# Minibinder design against a bacterial nucleotidyltransferase

Target nucleotidyltransferase sequence: MKLDTSSLSNAINSLEKAINYSKEHFASHPNDGIGLEVIRAGVIQNFEFTYEICWKMIKRWLDNNYSESYTIGFSRRQIFRAGAENLLIKDFELWLTFHELRNKTSHTYDPEIAEEIYNQAENFLREAELLLSSLEARND

Starting sequence of the 93-residue minibinder: MSRQERVGEYLRTFGDDPEARAILEELARLYDRVEEVEAVLARLEAGGLESPEDKALYMYLMKRADAINERILRLHRRFRRLKRRIEAERAAA

All structures and all gains or losses in binding described here were predicted by computation, and none was measured.

## Round 1: E45Q

E45Q brought a large predicted loss. In the starting design, Glu45 on the binder's second helix lay against target Met57 and formed a salt bridge with target Arg60. With glutamine there, the binder could not be placed reliably on the target. Glutamine is about the same size as glutamate but is neutral, so the charge pairing with Arg60 was probably what mattered. The starting design remained the parent sequence.

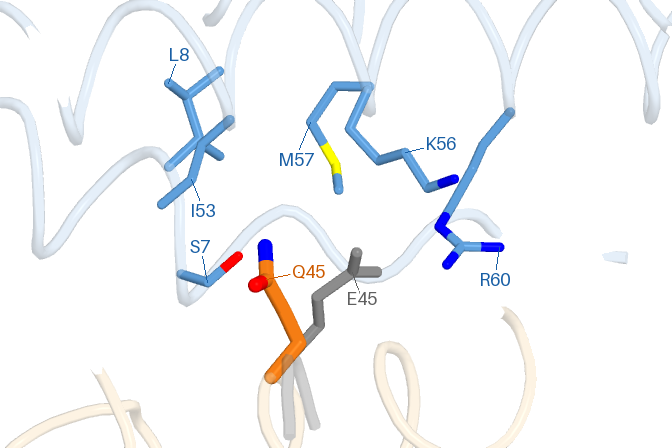
E45Q overlaid on the earlier pose near target Met57 and Arg60, with the old side chain in gray, the new one in orange and target residues in blue. Dashes in these pictures mark polar contacts in a single prediction; the text goes by what most predictions agree on, which may be fewer bonds.

## Round 2: Y58F

Y58F, on the binder's third helix, gave a predicted loss. Tyr58 had rested on target Phe49, and the phenylalanine kept that contact while also reaching target Glu52 and Ile53. Elsewhere, binder Tyr31 met target Ile72 and binder Leu41 met target Lys56, while binder Glu50 left target Asn10.

The broader packing did not translate into better predicted binding. The change removed only a hydroxyl, which may suit a site bordered by charged residues, but no hydrogen bond from it was seen and the contacts leave the loss unexplained. Tyr58 stayed.

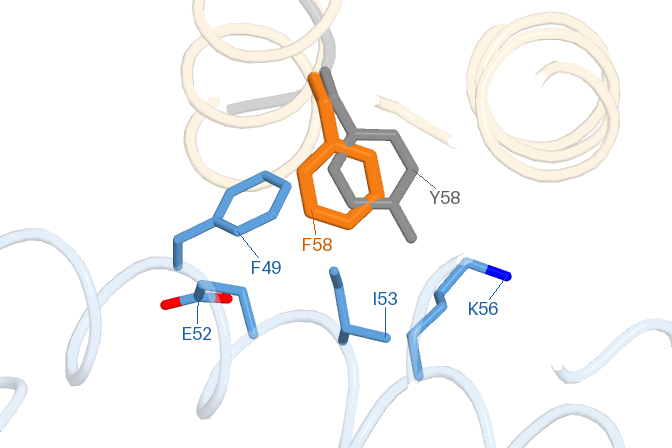
Y58F beside target Phe49, Glu52, Ile53 and Lys56.

## Round 3: A42K

A predicted gain followed A42K in the second helix. Ala42 had only grazed target Arg60, whereas the longer lysine lay against it. This put like charges close together, which is normally unfavorable. One possible reading is that the lysine's hydrocarbon stretch supplied useful packing, while the binder's nearby Glu38 and Glu45 offset the repulsion. The A42K design became the parent sequence.

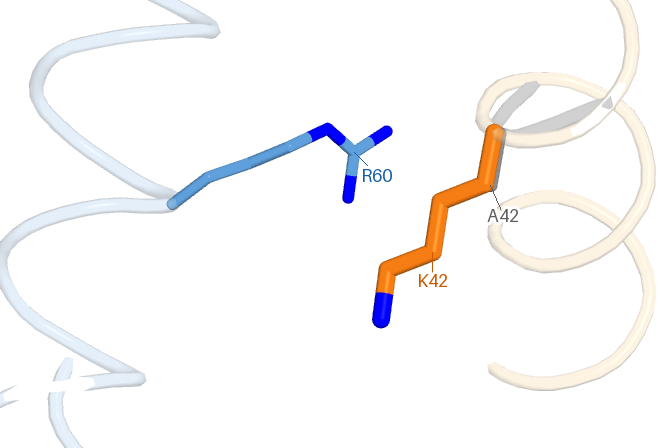
A42K next to target Arg60.

## Round 4: E50K, Y58F and L73F

Together, E50K, Y58F and L73F produced a predicted loss. Glu50, in the loop between the binder's second and third helices, had leaned on target Asn10, which the lysine hardly reached. Phe58 sat more closely on target Phe49 and Ile53 than the tyrosine did in this parent, and Phe73 firmed up a marginal contact with target Gly73. Binder Glu45 traded target Met57 for Ser7, and binder Lys42 no longer held its charge near target Arg60.

Y58F had already been unfavorable alone and may have contributed again, but the effects could not be separated. None of the three changes was kept.

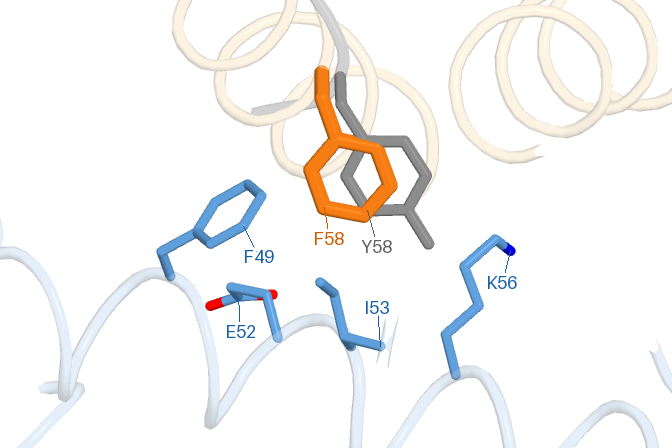
Y58F from round 4, with target Phe49, Glu52, Ile53 and Lys56.

## Round 5: R33K, D66E and I68V

The combination of R33K, D66E and I68V yielded a large predicted gain. Binder positions 33 and 68 had no persistent contact with the target before or after. At position 66 in the third helix, glutamate preserved the salt bridge that aspartate had made with target Arg76.

The new contacts arose elsewhere, along the target loop running from Ser69 to Ser75. Binder Arg3 hydrogen-bonded to the backbone of target Ser69, binder Asn69 did the same with target Gly73, and binder Val34 settled against target Ile72. The longer acid may have let the binder sit better against this loop, or the other two changes may have adjusted its helices. No single change could be credited, and all three entered the parent sequence.

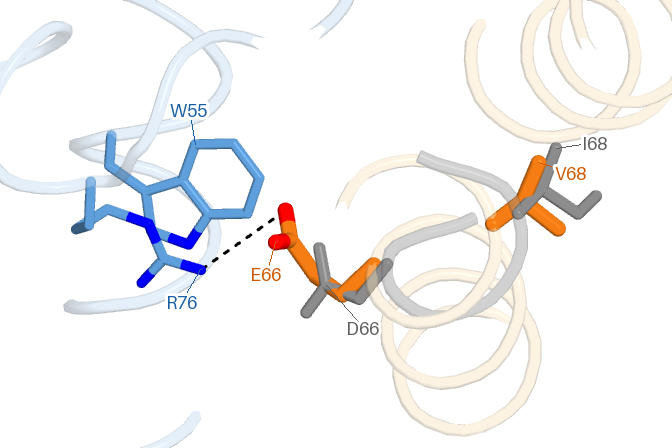
D66E and I68V, shown with target Trp55 and Arg76.

## Round 6: E45D

Shortening the binder's Glu45 with E45D caused a large predicted loss. The glutamate had lain against target Met57 and Arg60 while pairing with the arginine's charge. The aspartate variant had no dependable binding pose. Since glutamine had kept the length and aspartate the charge, this position appeared to need both, probably to bring a carboxylate far enough out to meet Arg60. Glu45 was retained.

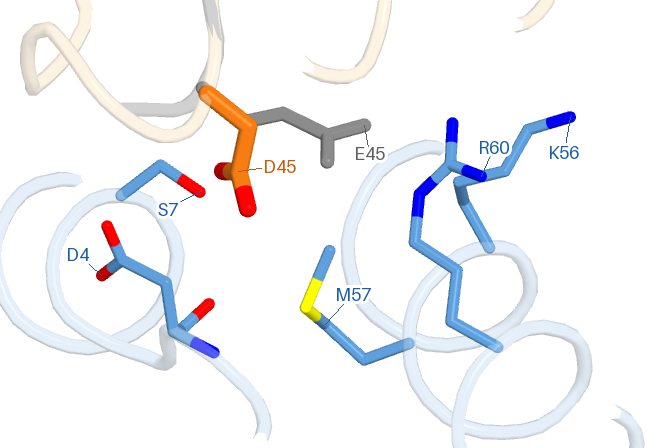
E45D overlaid on the earlier pose, near target Lys56, Met57 and Arg60.

## Round 7: Y58L

With Y58L, the predicted loss was large. In the parent sequence, binder Tyr58 rested on target Ile53, and leucine touched both Ile53 and Phe49. However, binder Glu45 gave up its packing against target Met57 and Arg60 and instead contacted target Ser7, with a hydrogen bond. The charge of binder Lys42 also moved away from Arg60.

Leucine is chemically reasonable for this hydrophobic patch, but the smaller, branched side chain may have seated the binder differently and disturbed the second helix. The change was dropped.

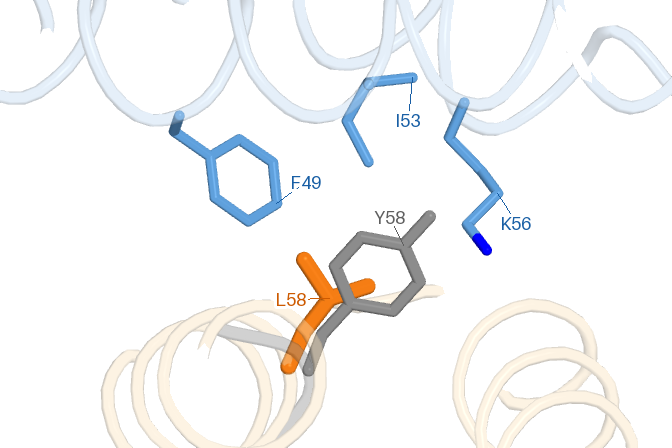
Y58L with target Phe49, Ile53 and Lys56.

## Round 8: G48A

G48A, in the binder's loop, led to a predicted loss. Alanine kept the backbone hydrogen bond that Gly48 had made to target Asn10, but neighboring Glu50 came away from that residue. Farther off, binder Arg3 lost its bond to the backbone of target Ser69. Glycine allows backbone angles that are costly for other residues, so the added methyl may have strained the turn. The parent sequence kept Gly48.

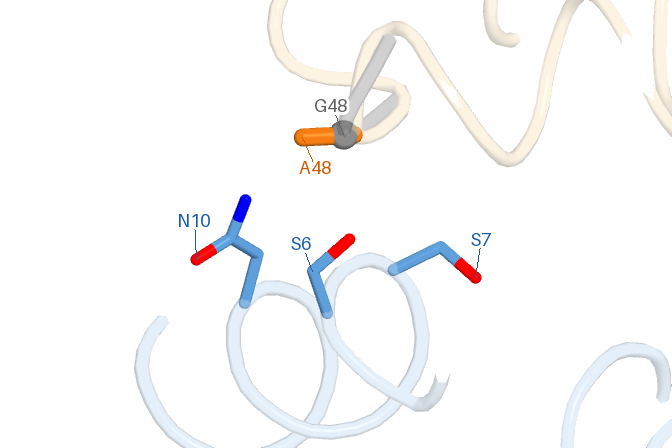
G48A near target Ser6, Ser7 and Asn10.

## Round 9: N69F

The outcome of N69F was a large predicted loss. Asn69, on the binder's third helix, had nestled against target Gly73 and hydrogen-bonded to the backbone of Gly73 and Phe74. Phenylalanine cannot make those side-chain bonds, and it lay against target Lys59 and Ile72 instead. Binder Val34 lost target Ile72, and binder Arg3 exchanged its bond to the backbone of target Ser69 for other contacts with that residue.

An exposed loop backbone offers polar groups that a small amide can satisfy, and hydrophobic bulk was apparently a poor substitute. Asn69 stayed.

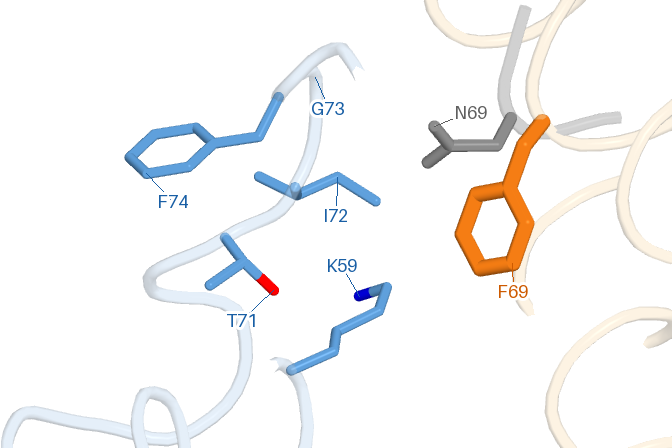
N69F among target Lys59, Ile72, Gly73 and Phe74.

## Round 10: R3K, L41Y and I72E

R3K, L41Y and I72E jointly resulted in a large predicted loss, and no trustworthy complex emerged. Arg3, on the binder's first helix, had hydrogen-bonded to the backbone of target Ser69 and Tyr70 and touched target Ile72. Binder Leu41 had only brushed target Lys56 and Arg60, while the binder's own Ile72 had rested on target Ile72 and Gly73.

Each change carried a plausible cost. Lysine lacks arginine's broad hydrogen-bonding group, tyrosine could crowd the neighboring salt bridges, and glutamate put a charge into a hydrophobic contact. Their shares were unknown, and all were discarded.

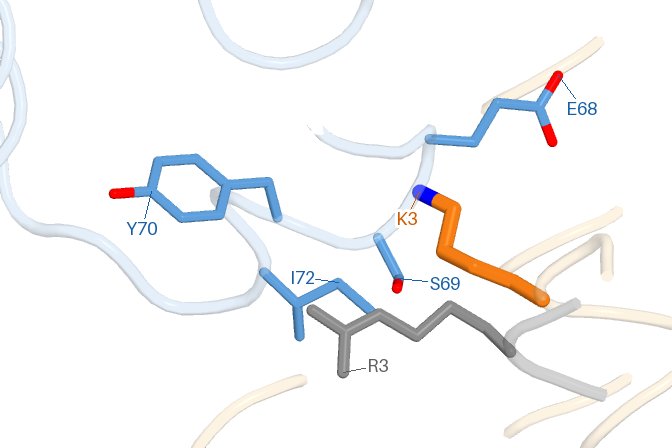
R3K with target Glu68, Ser69, Tyr70 and Ile72.

## Round 11: Y31F, E45L and K55V

A large predicted loss came with Y31F, E45L and K55V, and the binder adopted a different pose. Binder Tyr31 had sat on target Ile72, but Phe31 only skimmed target Ile34 and Val38. Leu45 lay against target Glu48, having left Met57 and the salt bridge with Arg60. Val55 kept the lysine's contact with target Phe49 and added Ile53.

Given the earlier results at position 45, removing the glutamate was a likely cause, though the other changes may have contributed. The parent sequence was unchanged.

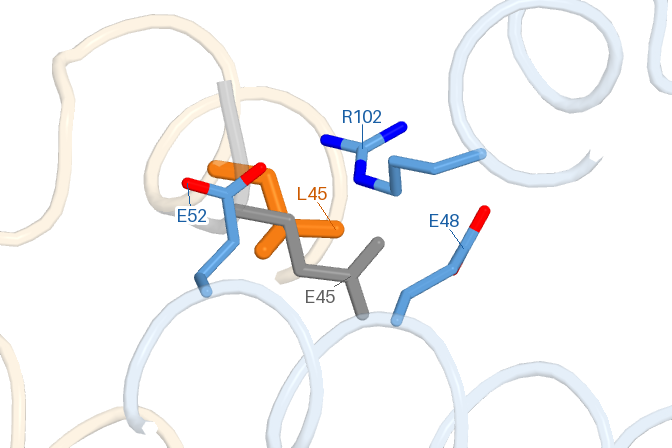
E45L with the old binder overlaid on the new pose, near target Glu48, Glu52 and Arg102.

## Round 12: E38D, L49R and H76I

Combining E38D, L49R and H76I gave a large predicted loss, with no reliable placement of the binder. In the parent sequence, Glu38 on the second helix formed salt bridges with target Lys56 and Arg60. Leu49 in the loop lay on target Ser7 and Phe49, and His76 on the third helix touched target Ile72. Putting a charged arginine against the ring of Phe49 may have been costly, but this round could not single it out. The changes were not carried forward.

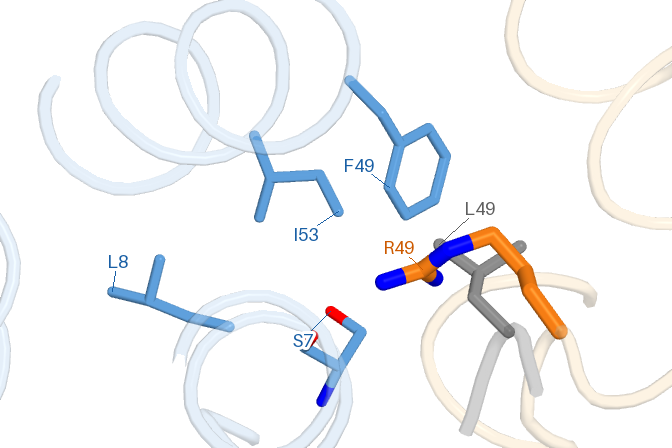
L49R overlaid on the earlier pose, near target Ser7, Leu8, Phe49 and Ile53.

## Round 13: E38D, L73T and H76D

E38D, L73T and H76D amounted to a predicted loss. Binder Asp38 still paired with target Lys56 and Arg60. Leu73 had covered target Gly73 and Ser75, and His76 had touched target Ile72, but neither Thr73 nor Asp76 kept a lasting contact. Binder Tyr31 and Val34 also left target Ile72, and binder Arg3 lost its bond to the backbone of target Ser69. Binder Tyr58 picked up target Phe49.

The lost contacts clustered on the target loop, suggesting that the short polar residues at 73 and 76 covered it poorly. The surviving salt bridges also suggested that E38D alone did not explain round 12. This set was not kept.

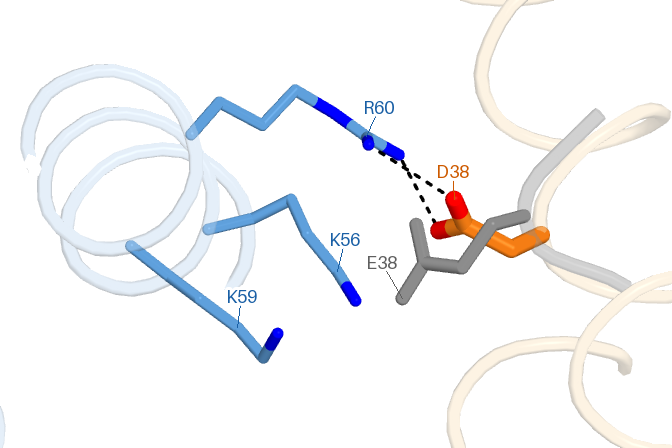
E38D facing target Lys56, Lys59 and Arg60.

## Round 14: Y58R

For Y58R, the prediction was a large loss. Binder Tyr58 had rested on target Ile53, and with arginine the complex had no well-defined arrangement. A positive charge probably fits poorly between this hydrophobic patch and target Lys56. As phenylalanine, leucine and arginine had all fared worse, with phenylalanine costing least, the site seemed to favor an aromatic ring and tyrosine in particular. Tyr58 remained.

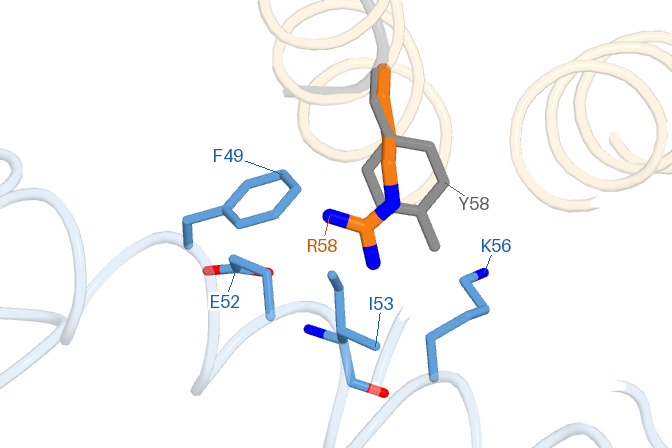
Y58R overlaid on the earlier pose, beside target Phe49, Glu52, Ile53 and Lys56.

## Round 15: E66S

E66S came out as a predicted loss. The binder's salt bridge to target Arg76 gave way to a hydrogen bond from serine. Binder Met59 gained target Glu48, but binder Glu45 no longer lay against target Met57 and Arg60, and binder Gly48 lost its backbone bond to target Asn10. A short neutral side chain probably held Arg76 less well than an acid, letting the binder shift. Glu66 was kept.

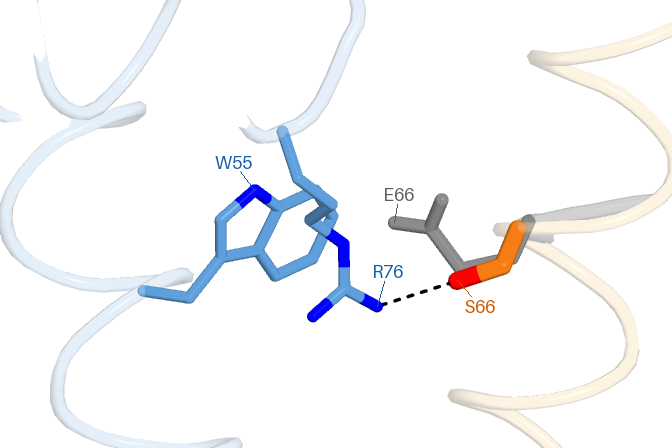
E66S with target Trp55 and Arg76.

## Round 16: A46G, L49M and N69V

The changes A46G, L49M and N69V ended in a large predicted loss. Binder position 46 stayed at the fringe, near target Asp4, although glycine may have loosened the end of the second helix. Met49 kept target Phe49 and exchanged Ser7 for Ile53. Val69 touched target Ile72 but lacked the asparagine's bonds to the backbone of target Gly73 and Phe74. Binder Val34 and Ile72 both lost target Ile72, and binder Glu50 lost target Asn10.

The result resembled N69F, making the missing amide a reasonable but unconfirmed explanation. None of the changes was adopted.

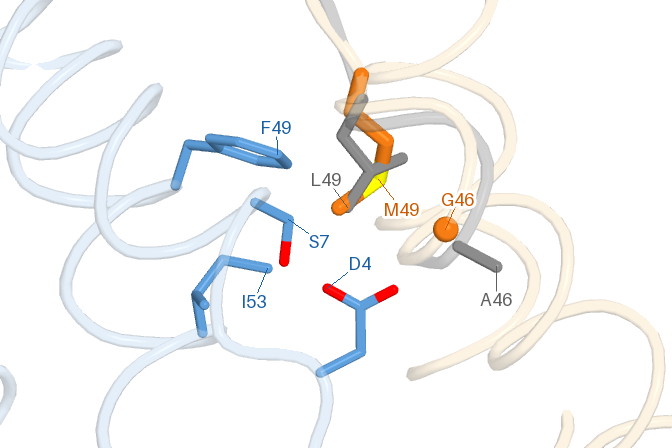
L49M and A46G near target Asp4, Ser7, Phe49 and Ile53.

## Round 17: L73F

On its own, L73F registered a predicted loss. Binder Leu73 had spanned target Gly73 and Ser75, whereas phenylalanine touched only Gly73. Across the interface, binder Glu45 lost its packing against target Met57 and Arg60. The rigid ring may have matched the loop less closely than leucine and tilted the binder. Leu73 stayed, and the result suggested that L73F could also have contributed to the loss in round 4.

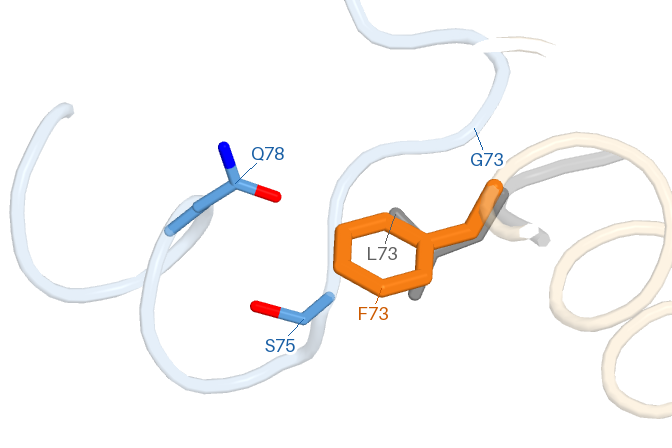
L73F beside target Gly73, Ser75 and Gln78.

## Final design

The best design was the parent sequence established in round 5, carrying R33K, A42K, D66E and I68V. It showed a large predicted gain over the start, and its interface was modelled with confidence.

Final binder sequence: MSRQERVGEYLRTFGDDPEARAILEELARLYDKVEEVEAVLKRLEAGGLESPEDKALYMYLMKRAEAVNERILRLHRRFRRLKRRIEAERAAA

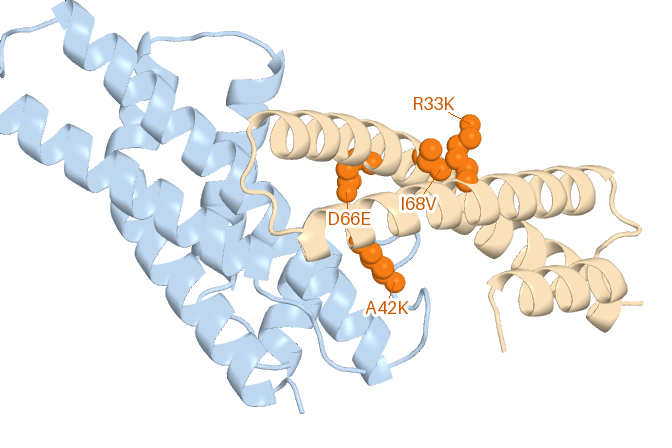
The final complex, with the target in pale blue, the binder in pale orange and the side chains that differ from the start as orange spheres.

## What the target wants from a binder

The predictions favored acids facing the target's basic residues. Binder Glu45, paired with target Arg60, tolerated neither a shorter acid nor a neutral amide. Binder Glu38 bridged target Lys56 and Arg60, a role that aspartate could also fill in one pose. Opposite target Arg76, glutamate at binder position 66 did better than serine. Lysine was preferred to alanine at position 42 despite its proximity to Arg60.

Around target Phe49, Ile53 and Trp55, the favored design presented Leu49, Lys55, Tyr58, Met59 and Met62. Tyrosine was the best residue tried at 58, and glycine beat alanine at 48 in the adjoining loop. The methionines were never varied.

Along the target loop from Ser69 to Ser75, the predictions favored hydrogen bonds to the backbone, supplied by binder Asn69 and Arg3, although the arginine was never changed alone. Binder Tyr31, Val34, Ile72 and His76 surrounded target Ile72, and leucine fitted best at binder position 73.

The predictions argued against altering Glu45, making position 69 hydrophobic, or placing charged or short polar residues at the hydrophobic contacts, though much of that last evidence came from combined changes. Extra local packing was a poor guide, since it often accompanied lost contacts elsewhere and weaker predicted binding.